# Fitting an antibody to the helices of a HicB antitoxin

A phenylalanine sits on one helix of our target, just ahead of two alanines and a cluster of glutamates. The protein is a bacterial HicB family antitoxin, and the binder is an antibody Fv.

Target sequence: MGRPKKPDSNPTDYKRGFNAENYERLYPWARRGRKAFYTMAAKQAGLSLNEFIIAAIEEKMERDSPDTYKQMQEETKN

Starting heavy and light chains: VH: QVQLQQSGAELVKPGASVKISCKASGYRFTRYIMNWVKQRPGKGLEWIGQIIAIVDKINYNGKFKGKATLTADKSSSTAYMQFSSLTSEDSAVYFCARHRIFYFNAMDYWGQGTTLTVSS VL: DIQMTQTTSSLSASLGDRVSISCRASQDIMRFVNWYQQKPDGTVKLLIHYASNLHSGVPSRFSGSGFGTDYSLTITNLEQEDIATYFCQQTFTLPRTFGAGTKLEIK

The predicted pose of the binder on its target:
Amino acid sequence: MGRPKKPDSNPTDYKRGFNAENYERLYPWARRGRKAFYTMAAKQAGLSLNEFIIAAIEEKMERDSPDTYKQMQEETKN
Amino acid sequence: QVQLQQSGAELVKPGASVKISCKASGYRFTRYIMNWVKQRPGKGLEWIGQIIAIVDKINYNGKFKGKATLTADKSSSTAYMQFSSLTSEDSAVYFCARHRIFYFNAMDYWGQGTTLTVSS
Amino acid sequence: DIQMTQTTSSLSASLGDRVSISCRASQDIMRFVNWYQQKPDGTVKLLIHYASNLHSGVPSRFSGSGFGTDYSLTITNLEQEDIATYFCQQTFTLPRTFGAGTKLEIK
């Protein structure tokens, strides 16, 4: 899977290359058994688990750290 | 305070396109999910889809994929719904309605509705 | 898709009466049901969320109950302003779906 990014390459490889340039991973750990419930709540909202986590973090930032949130939006608006 | 102000009534011909707007005010736009709902007499209420602005996610009811396109402009707190290839079946009142992210998905505020009439 | 069935399309009652409006889901929806009121002028308001939670500003004569597939909205001491159509909605899954509505008339 160390294949280079190419326009005509396997769609999975293209997506990985795009993600590495545009995204970073967060590494939260949850108590065993909770992931399924988090995923269920996300699905009811119309989100993947990853989207649900990011939405929760950003909602918290907008509420409790609005200056940092605004700065983030300006500096990373892609 | 909280307002969802929709654009005015539209009278269009079959085959046309139309774009309906919903301007939000009095709350933080990204804290809410914007929904669109179609109402026809005898057909009840149909959920068209939603925009989750804080993560730029859109979910569509499969019945409206290819018919409706949902967009939002966070800087103006405005949601849009565009229809293409209109037919008489698209004649209805269309509502925008918000629900708070992480809160039971209950639509706690509705716009006034936009009447769309498709006739020859 | 989850179907929401309101078998009563219209209901006639007198001022001061107690009425209940039923809503049945095609599967267990774990109390993820909301109730809305649409006035004759087209205005829509949330009444009840999560089967039984009264929305802020809604009169206490409105209440919701139910579990599993069977839910109801109850209105006590009917007032003239309660003339409206009442819709249930499930939010257990996508797409969101609504009941066909129950029109309440005051005789």
């Amino acid at each position: 899977m160390g294949r280079p990014k190419k326009p005509d390459s396997n769609p999975t490889d293209y997506k990985r290359g795009f993600n590495a340039e545009n995204y970073e991973r967060l590494y939260p750990w949850a108590r065993r058994g909770r992931k399924a419930f988090y995923t269920m709540a996300a699905k009811q909202a119309g989100l993947s688990l990853n989207e649900f986590i990011i939405a929760a973090i950003e909602e918290k930032m907008e509420r409790d750290s609005p200056d940092t949130y605004k700065q983030m939006q300006e500096e990373t608006k892609n | 305070q909280v307002q969802l102000q929709q654009s005015g009534a539209e009278l269009v011909k079959p085959g046309a396109s139309v774009k309906i707007s919903c301007k939000a005010s009095g709350y933080r736009f990204t804290r809410y999910i914007m929904n669109w709902v179609k109402q026809r007499p005898g057909k009840g209420l149909e959920w068209i889809g939603q925009i989750i602005a804080i993560v730029d996610k859109i979910n569509y009811n499969g019945k409206f994929k290819g018919k409706a396109t949902l967009t939002a402009d966070k800087s103006s707190s405005t949601a849009y719904m565009q229809f293409s290839s209109l037919t008489s079946e698209d004649s209805a009142v269309y509502f925008c309605a918000r629900h708070r992210i992480f809160y039971f998905n209950a639509m706690d505020y509705w716009g006034q509705g936009t009447t769309l009439t498709v006739s020859s | 898709d989850i179907q929401m069935t309101q078998t009563t399309s219209s209901l006639s009652a007198s001022l001061g009466d107690r009425v209940s409006i039923s809503c049945r889901a095609s599967q267990d929806i774990m109390r993820f049901v909301n109730w809305y009121q649409q006035k004759p002028d087209g205005t829509v308001k949330l009444l009840i969320h999560y089967a039984s939670n009264l929305h802020s500003g809604v009169p206490s004569r409105f209440s919701g109950s139910g579990f599993g597939t069977d839910y109801s909205l109850t209105i006590t001491n009917l007032e003239q302003e309660d003339i409206a159509t009442y819709f249930c909605q499930q939010t257990f899954t996508l797409p969101r779906t609504f009941g066909a509505g129950t029109k309440l008339e005051i005789k």

All structures and outcomes here come from computation, with nothing measured at the bench. Numbering runs sequentially along each chain. Every candidate is built on and compared with the template, the best design so far.

## Heavy CDR-H2 and the loops around it

Candidate 1 combines heavy V55Y with light F92S and R96L. Heavy Val55 rests against target Ile54 and Ala55, light Phe92 grazes target Gln44, and light Arg96 hydrogen-bonds to that glutamine's backbone. The candidate underperforms in silico. No reliable pose emerges, so the three effects cannot be separated.

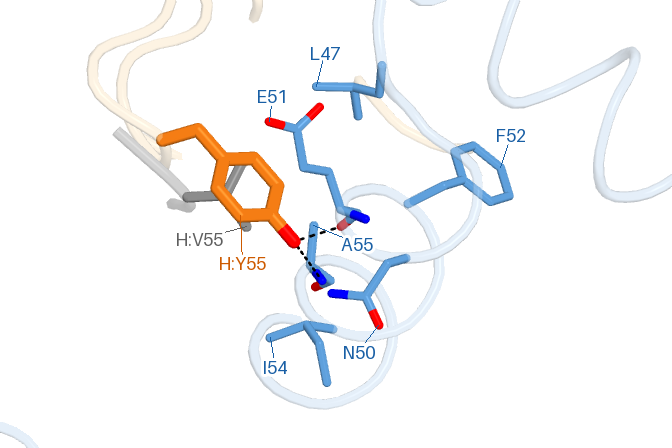
Heavy V55Y near target Ile54 and Ala55, with the old side chain gray, the new one orange and target residues blue. The close-ups each come from a single predicted structure, whose polar contacts are dashed; the text goes by what most predictions agree on, which may be fewer bonds.

Candidate 2 makes heavy I54V and K57Y, plus light R96Q. Heavy Ile54 lies across target Ala55, Glu58 and Glu59, heavy Lys57 touches target Leu47 and salt-bridges Glu51, and light Arg96 holds the Gln44 backbone. In silico, it ties the template. The pose shifts: the valine adds a backbone hydrogen bond to target Tyr69, the tyrosine meets target Glu51 and Ile54, and the glutamine finds no partner. New contacts may offset the lost polar ones.

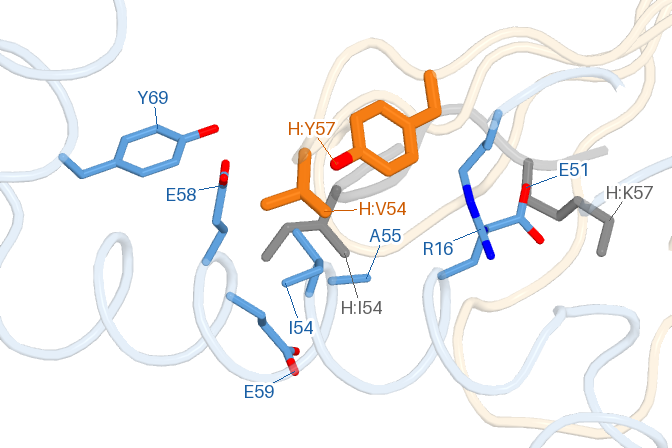
Heavy I54V and K57Y with target Glu51, Ile54, Glu58 and Tyr69.

In candidate 3, heavy R28K and N105R replace residues that hydrogen-bond to the backbones of target Glu62 and Gln44, respectively. Computed performance is essentially unchanged. The lysine only brushes Glu62 and the arginine leans on Gln44, suggesting that neither hydrogen bond is essential.

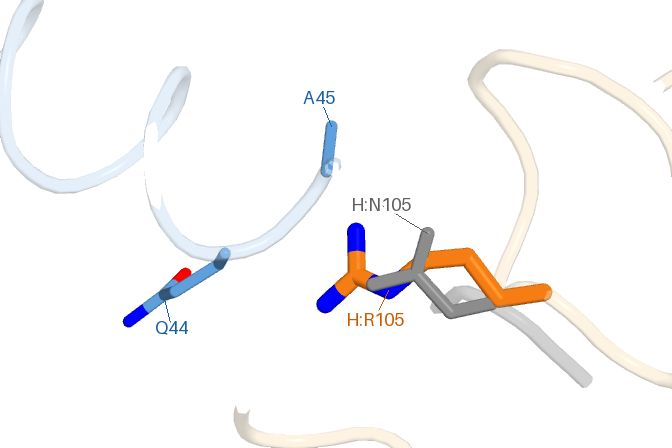
Heavy N105R beside target Gln44 and Ala45.

Candidate 4 pairs heavy V55Y, at the contact with target Ile54 and Ala55, with light L94H, where leucine covers target Gly46. It underperforms in silico, without a dependable pose. Both tyrosine variants behave this way, so the ring may be too bulky here, although it is never tested alone.

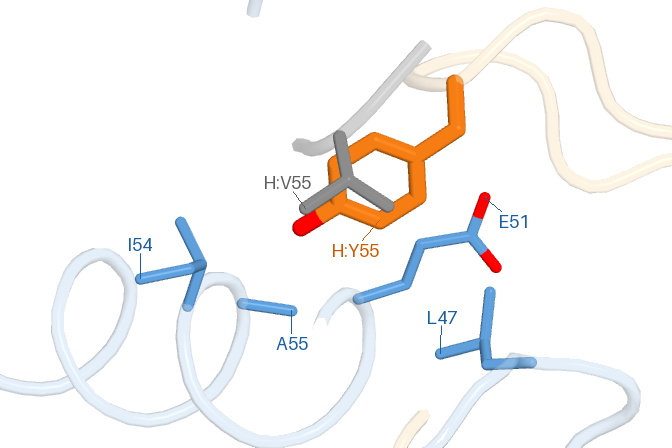
Heavy V55Y with target Leu47, Glu51, Ile54 and Ala55.

## CDR-H3, CDR-L3 and the target's Gln44

Candidate 5 brings heavy I101W, at a position without lasting contact, and light L94E, at the contact with target Gly46. The pair underperforms in silico. Tryptophan reaches target Ala55, Ala56 and Glu59, but heavy Phe102 loses Ala55 and the new glutamate hardly meets Gly46. The large ring may compete with its neighbor for the same surface.

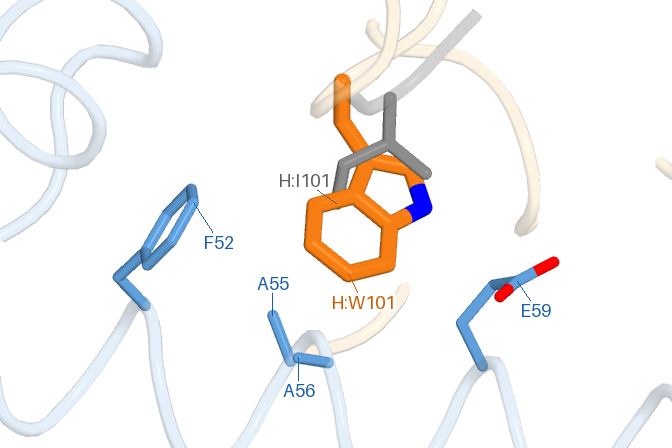
Heavy I101W by target Phe52, Ala55, Ala56 and Glu59.

Candidate 6 carries heavy I33S and light T91G and T93D. Heavy Ile33 skims target Ala45, light Thr91 skims target Gln44, and light Thr93 has no stable partner. The computed result is a draw. The aspartate salt-bridges target Lys43, but heavy Gln50 and Asn105 lose their hydrogen bonds to the target backbone, perhaps cancelling the gain.

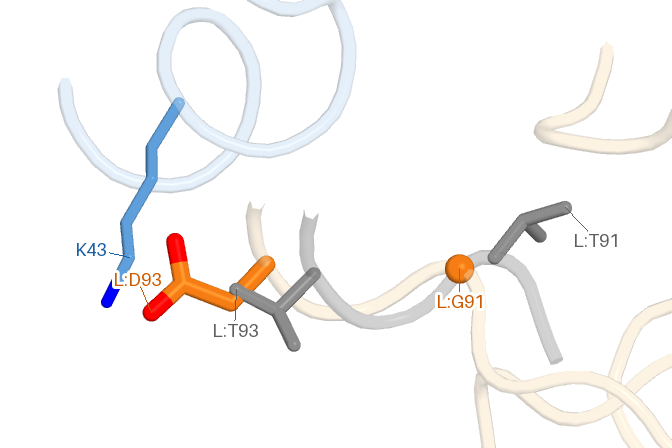
Light T93D and T91G with target Lys43.

## CDR-H1 and the acidic helix

Candidate 7 substitutes heavy R31S and N105P. Arg31 salt-bridges target Glu62 and lies against target Arg63, while Asn105 bonds to the target's Gln44 backbone. It outperforms the template in silico and takes its place. Serine hydrogen-bonds to target Glu59, and proline makes no persistent contact. Heavy Arg100 leaves both Glu59 and its like-charged neighbor Arg63, though heavy Arg28 now approaches Arg63. A small hydrogen-bond donor may suit this mixed-charge patch, or proline may stiffen CDR-H3.

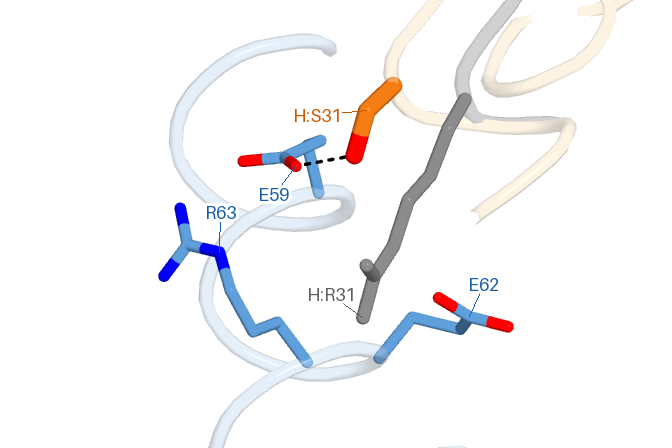
Heavy R31S near target Glu59, Glu62 and Arg63.

## The CDR-L3 edge and its heavy-chain neighbors

Candidate 8 makes light F92N, where phenylalanine grazes target Gln44, and light T93D, where threonine has no regular contact. In silico, it underperforms. Asparagine hydrogen-bonds to Gln44, but the aspartate stays unpaired. A charge without a partner may cost more than the new bond returns.

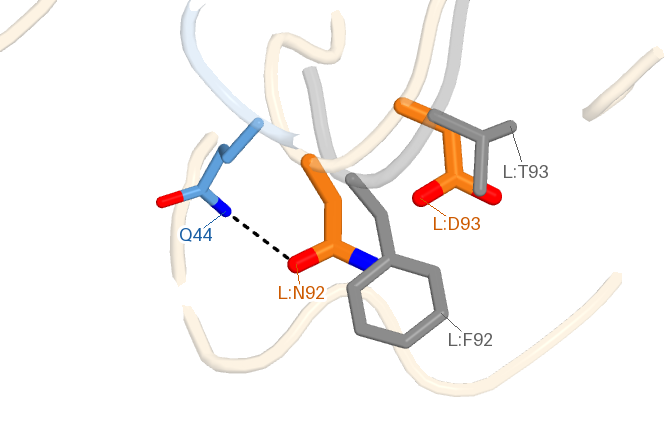
Light F92N and T93D with target Gln44.

Candidate 9 joins heavy I54N to light L94D and R96Y. Heavy Ile54 now spans target Ala55, Glu58, Glu59 and Tyr69, while the two light residues only skim target Gln44, Ala45 and Gly46. It underperforms by a wide margin in silico. No trustworthy pose remains; making two greasy side chains polar is one possible cause.

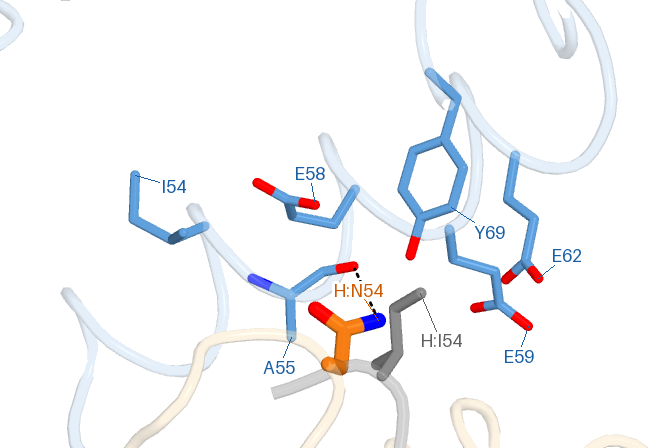
Heavy I54N among target Ala55, Glu58, Glu59 and Tyr69.

Candidate 10 repeats light F92N and T93D and adds heavy H99I. Of the old residues, only light Phe92 touches the target, faintly, at Gln44. This version outperforms in silico and becomes the template. Asparagine again bonds to Gln44, and the aspartate now salt-bridges target Lys43. H99I is the sole difference from candidate 8, yet isoleucine makes no steady target contact, so it probably acts indirectly, perhaps by positioning the loops.

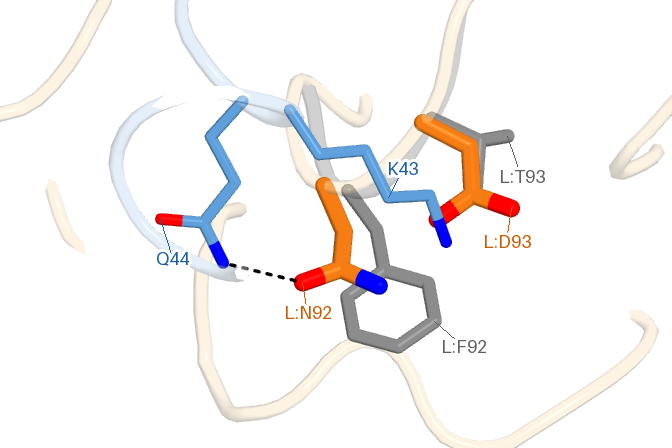
Light F92N and T93D with target Lys43 and Gln44.

## CDR-H3 and the surface around target Phe52

Candidate 11 makes heavy K57G and F102L. Lys57 engages target Leu47 and Glu51, and Phe102 covers target Phe52, Ala55, Ala56 and Glu59. The candidate underperforms badly in silico. Leucine keeps those partners, but glycine scarcely reaches Glu51, the pose moves, and heavy Thr30 releases target Glu62. Shrinking both side chains may leave too little to hold the binder in place.

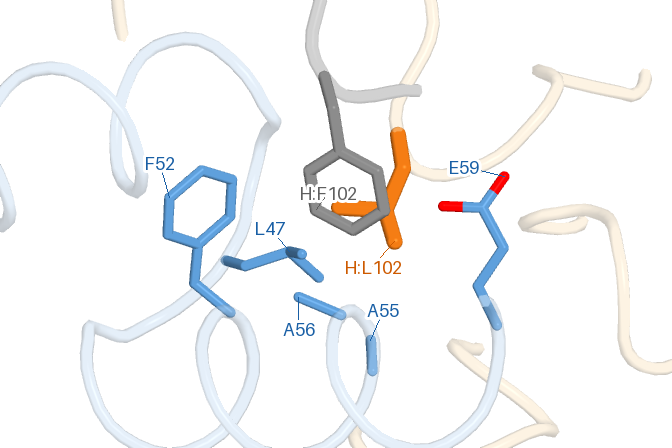
Heavy F102L with target Phe52, Ala55, Ala56 and Glu59.

Candidate 12 introduces heavy Y103G and light T91G. The tyrosine has no consistent target contact, and the threonine just brushes target Gln44. It outperforms in silico, and both glycines enter the template. Neither adds a contact, although heavy Arg28 gains a salt bridge to target Glu62. The loops may settle differently, but the contacts do not show why.

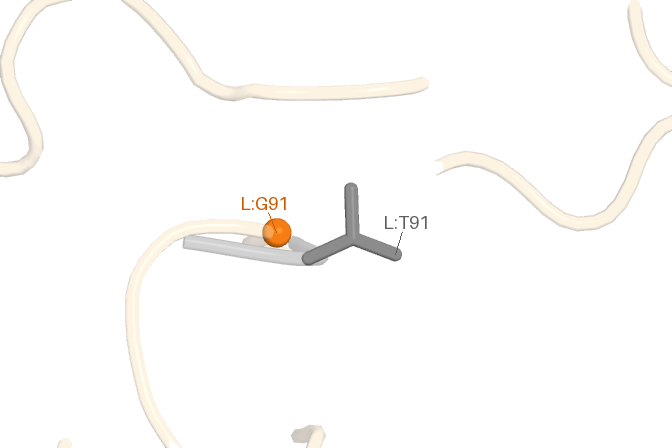
Light T91G, with no target residue close enough to draw.

Candidate 13 tries heavy I33S and R100Y with light D93E. Heavy Ile33 now sits on target Ala45, heavy Arg100 is free, and light Asp93 rests against target Lys43. It keeps pace with the template in silico. Tyrosine hydrogen-bonds to target Glu59, possibly compensating as serine loses Ala45 and glutamate barely reaches Lys43.

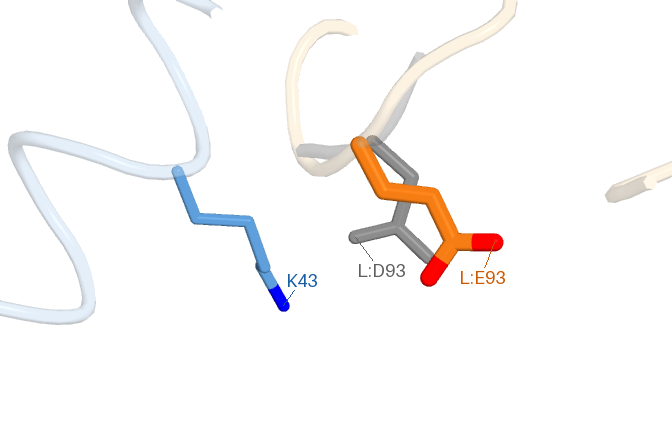
Light D93E beside target Lys43.

Candidate 14 combines heavy F102T and P105G with light R96V. Heavy Phe102 covers the target's Phe52 patch, while heavy Pro105 and light Arg96 both engage target Gln44. In silico, it underperforms severely. None of the replacements holds a contact, and heavy Gln50 loses its bond to target Ala45. Threonine is probably too small and polar to stand in for the ring, though all three losses may matter.

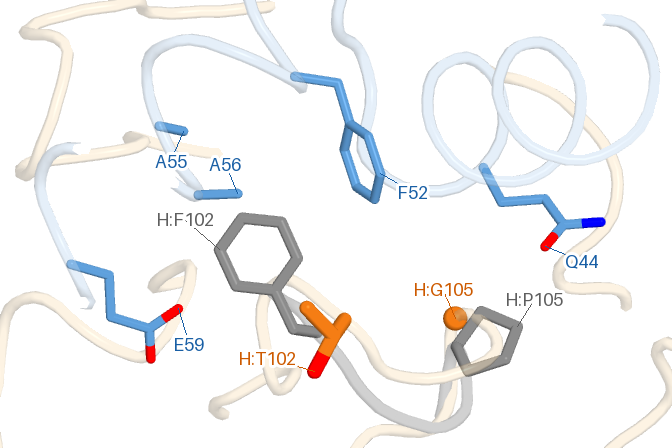
Heavy F102T and P105G with target Gln44, Phe52 and Ala55.

Candidate 15 pairs heavy F102L, on that same patch, with light F32W, where phenylalanine lies against target Gln44. It underperforms in silico. Tryptophan keeps Gln44, but leucine reaches only target Phe52 and Ala56, and light Met30 loses target Met40. Every candidate replacing heavy Phe102 falls behind, which points to the ring's value, though other substitutions always accompany the change.

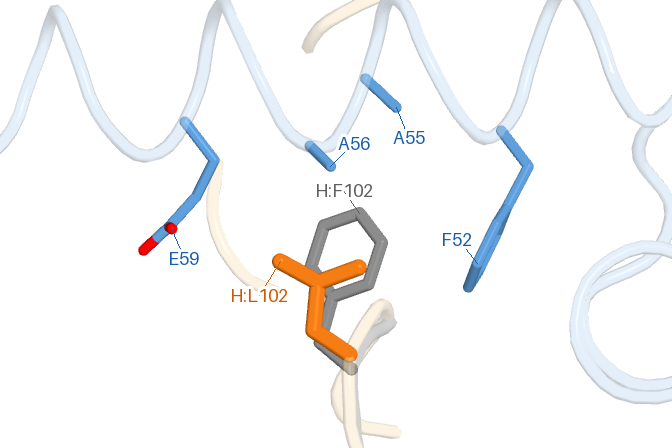
Heavy F102L against target Phe52 and Ala56.

Candidate 16 makes heavy S31Y, Q50S and I101F. Ser31 hydrogen-bonds to target Glu59, Gln50 bonds to the target's Ala45 backbone, and Ile101 grazes target Ala45 and Phe52. The set underperforms in silico. Both hydrogen bonds vanish, and the new rings simply rest on Glu59 and target Ala55. That trade seems unfavorable, even with heavy Arg100 salt-bridging Glu59 again.

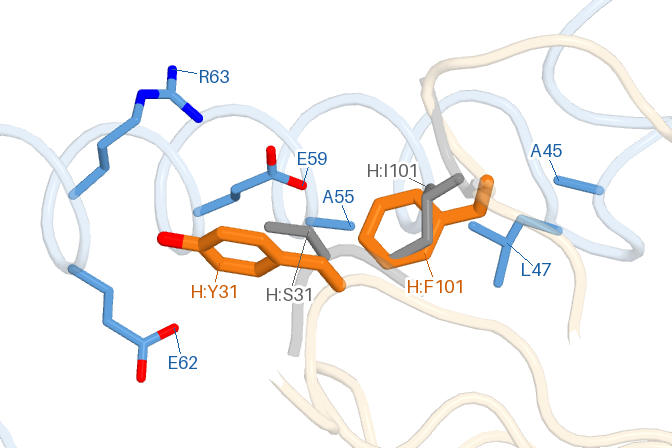
Heavy I101F and S31Y with target Ala45, Ala55 and Glu59.

## The whole interface

Candidate 12 is the best design, far outperforming the start in silico with a confidently predicted interface. It carries heavy R31S, H99I, Y103G and N105P, and light T91G, F92N and T93D.

Final sequences: VH: QVQLQQSGAELVKPGASVKISCKASGYRFTSYIMNWVKQRPGKGLEWIGQIIAIVDKINYNGKFKGKATLTADKSSSTAYMQFSSLTSEDSAVYFCARIRIFGFPAMDYWGQGTTLTVSS VL: DIQMTQTTSSLSASLGDRVSISCRASQDIMRFVNWYQQKPDGTVKLLIHYASNLHSGVPSRFSGSGFGTDYSLTITNLEQEDIATYFCQQGNDLPRTFGAGTKLEIK

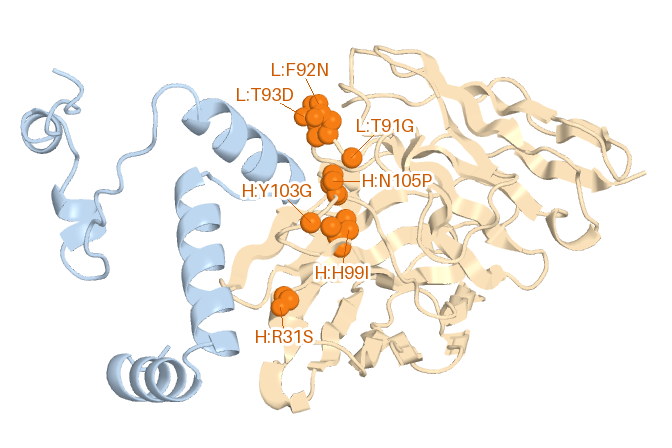
The final complex, with the target pale blue, the binder pale orange and changed side chains as orange spheres.

The predictions favor a nonpolar center: heavy Phe102 over the target's Phe52 and nearby alanines, with compact aliphatic side chains at heavy 54 and 55. Heavy 57 appears to need enough length to reach target Glu51. Along the acidic helix, the preferred arrangement has heavy Ser31 bonding to target Glu59, and heavy Arg28 and Thr30 holding target Glu62.

At the other end, heavy Gln50, heavy Asn59 and light Arg96 bond to the target backbone from Gln44 to Gly46, and light Leu94 covers Gly46. Light Asn92 and Asp93 face target Gln44 and Lys43, and are favored when heavy Ile99 accompanies them.

Judging from combined substitutions, the predictions discourage aromatic rings at heavy 55 and 101, smaller residues at heavy 102, and polar or charged replacements for light Leu94.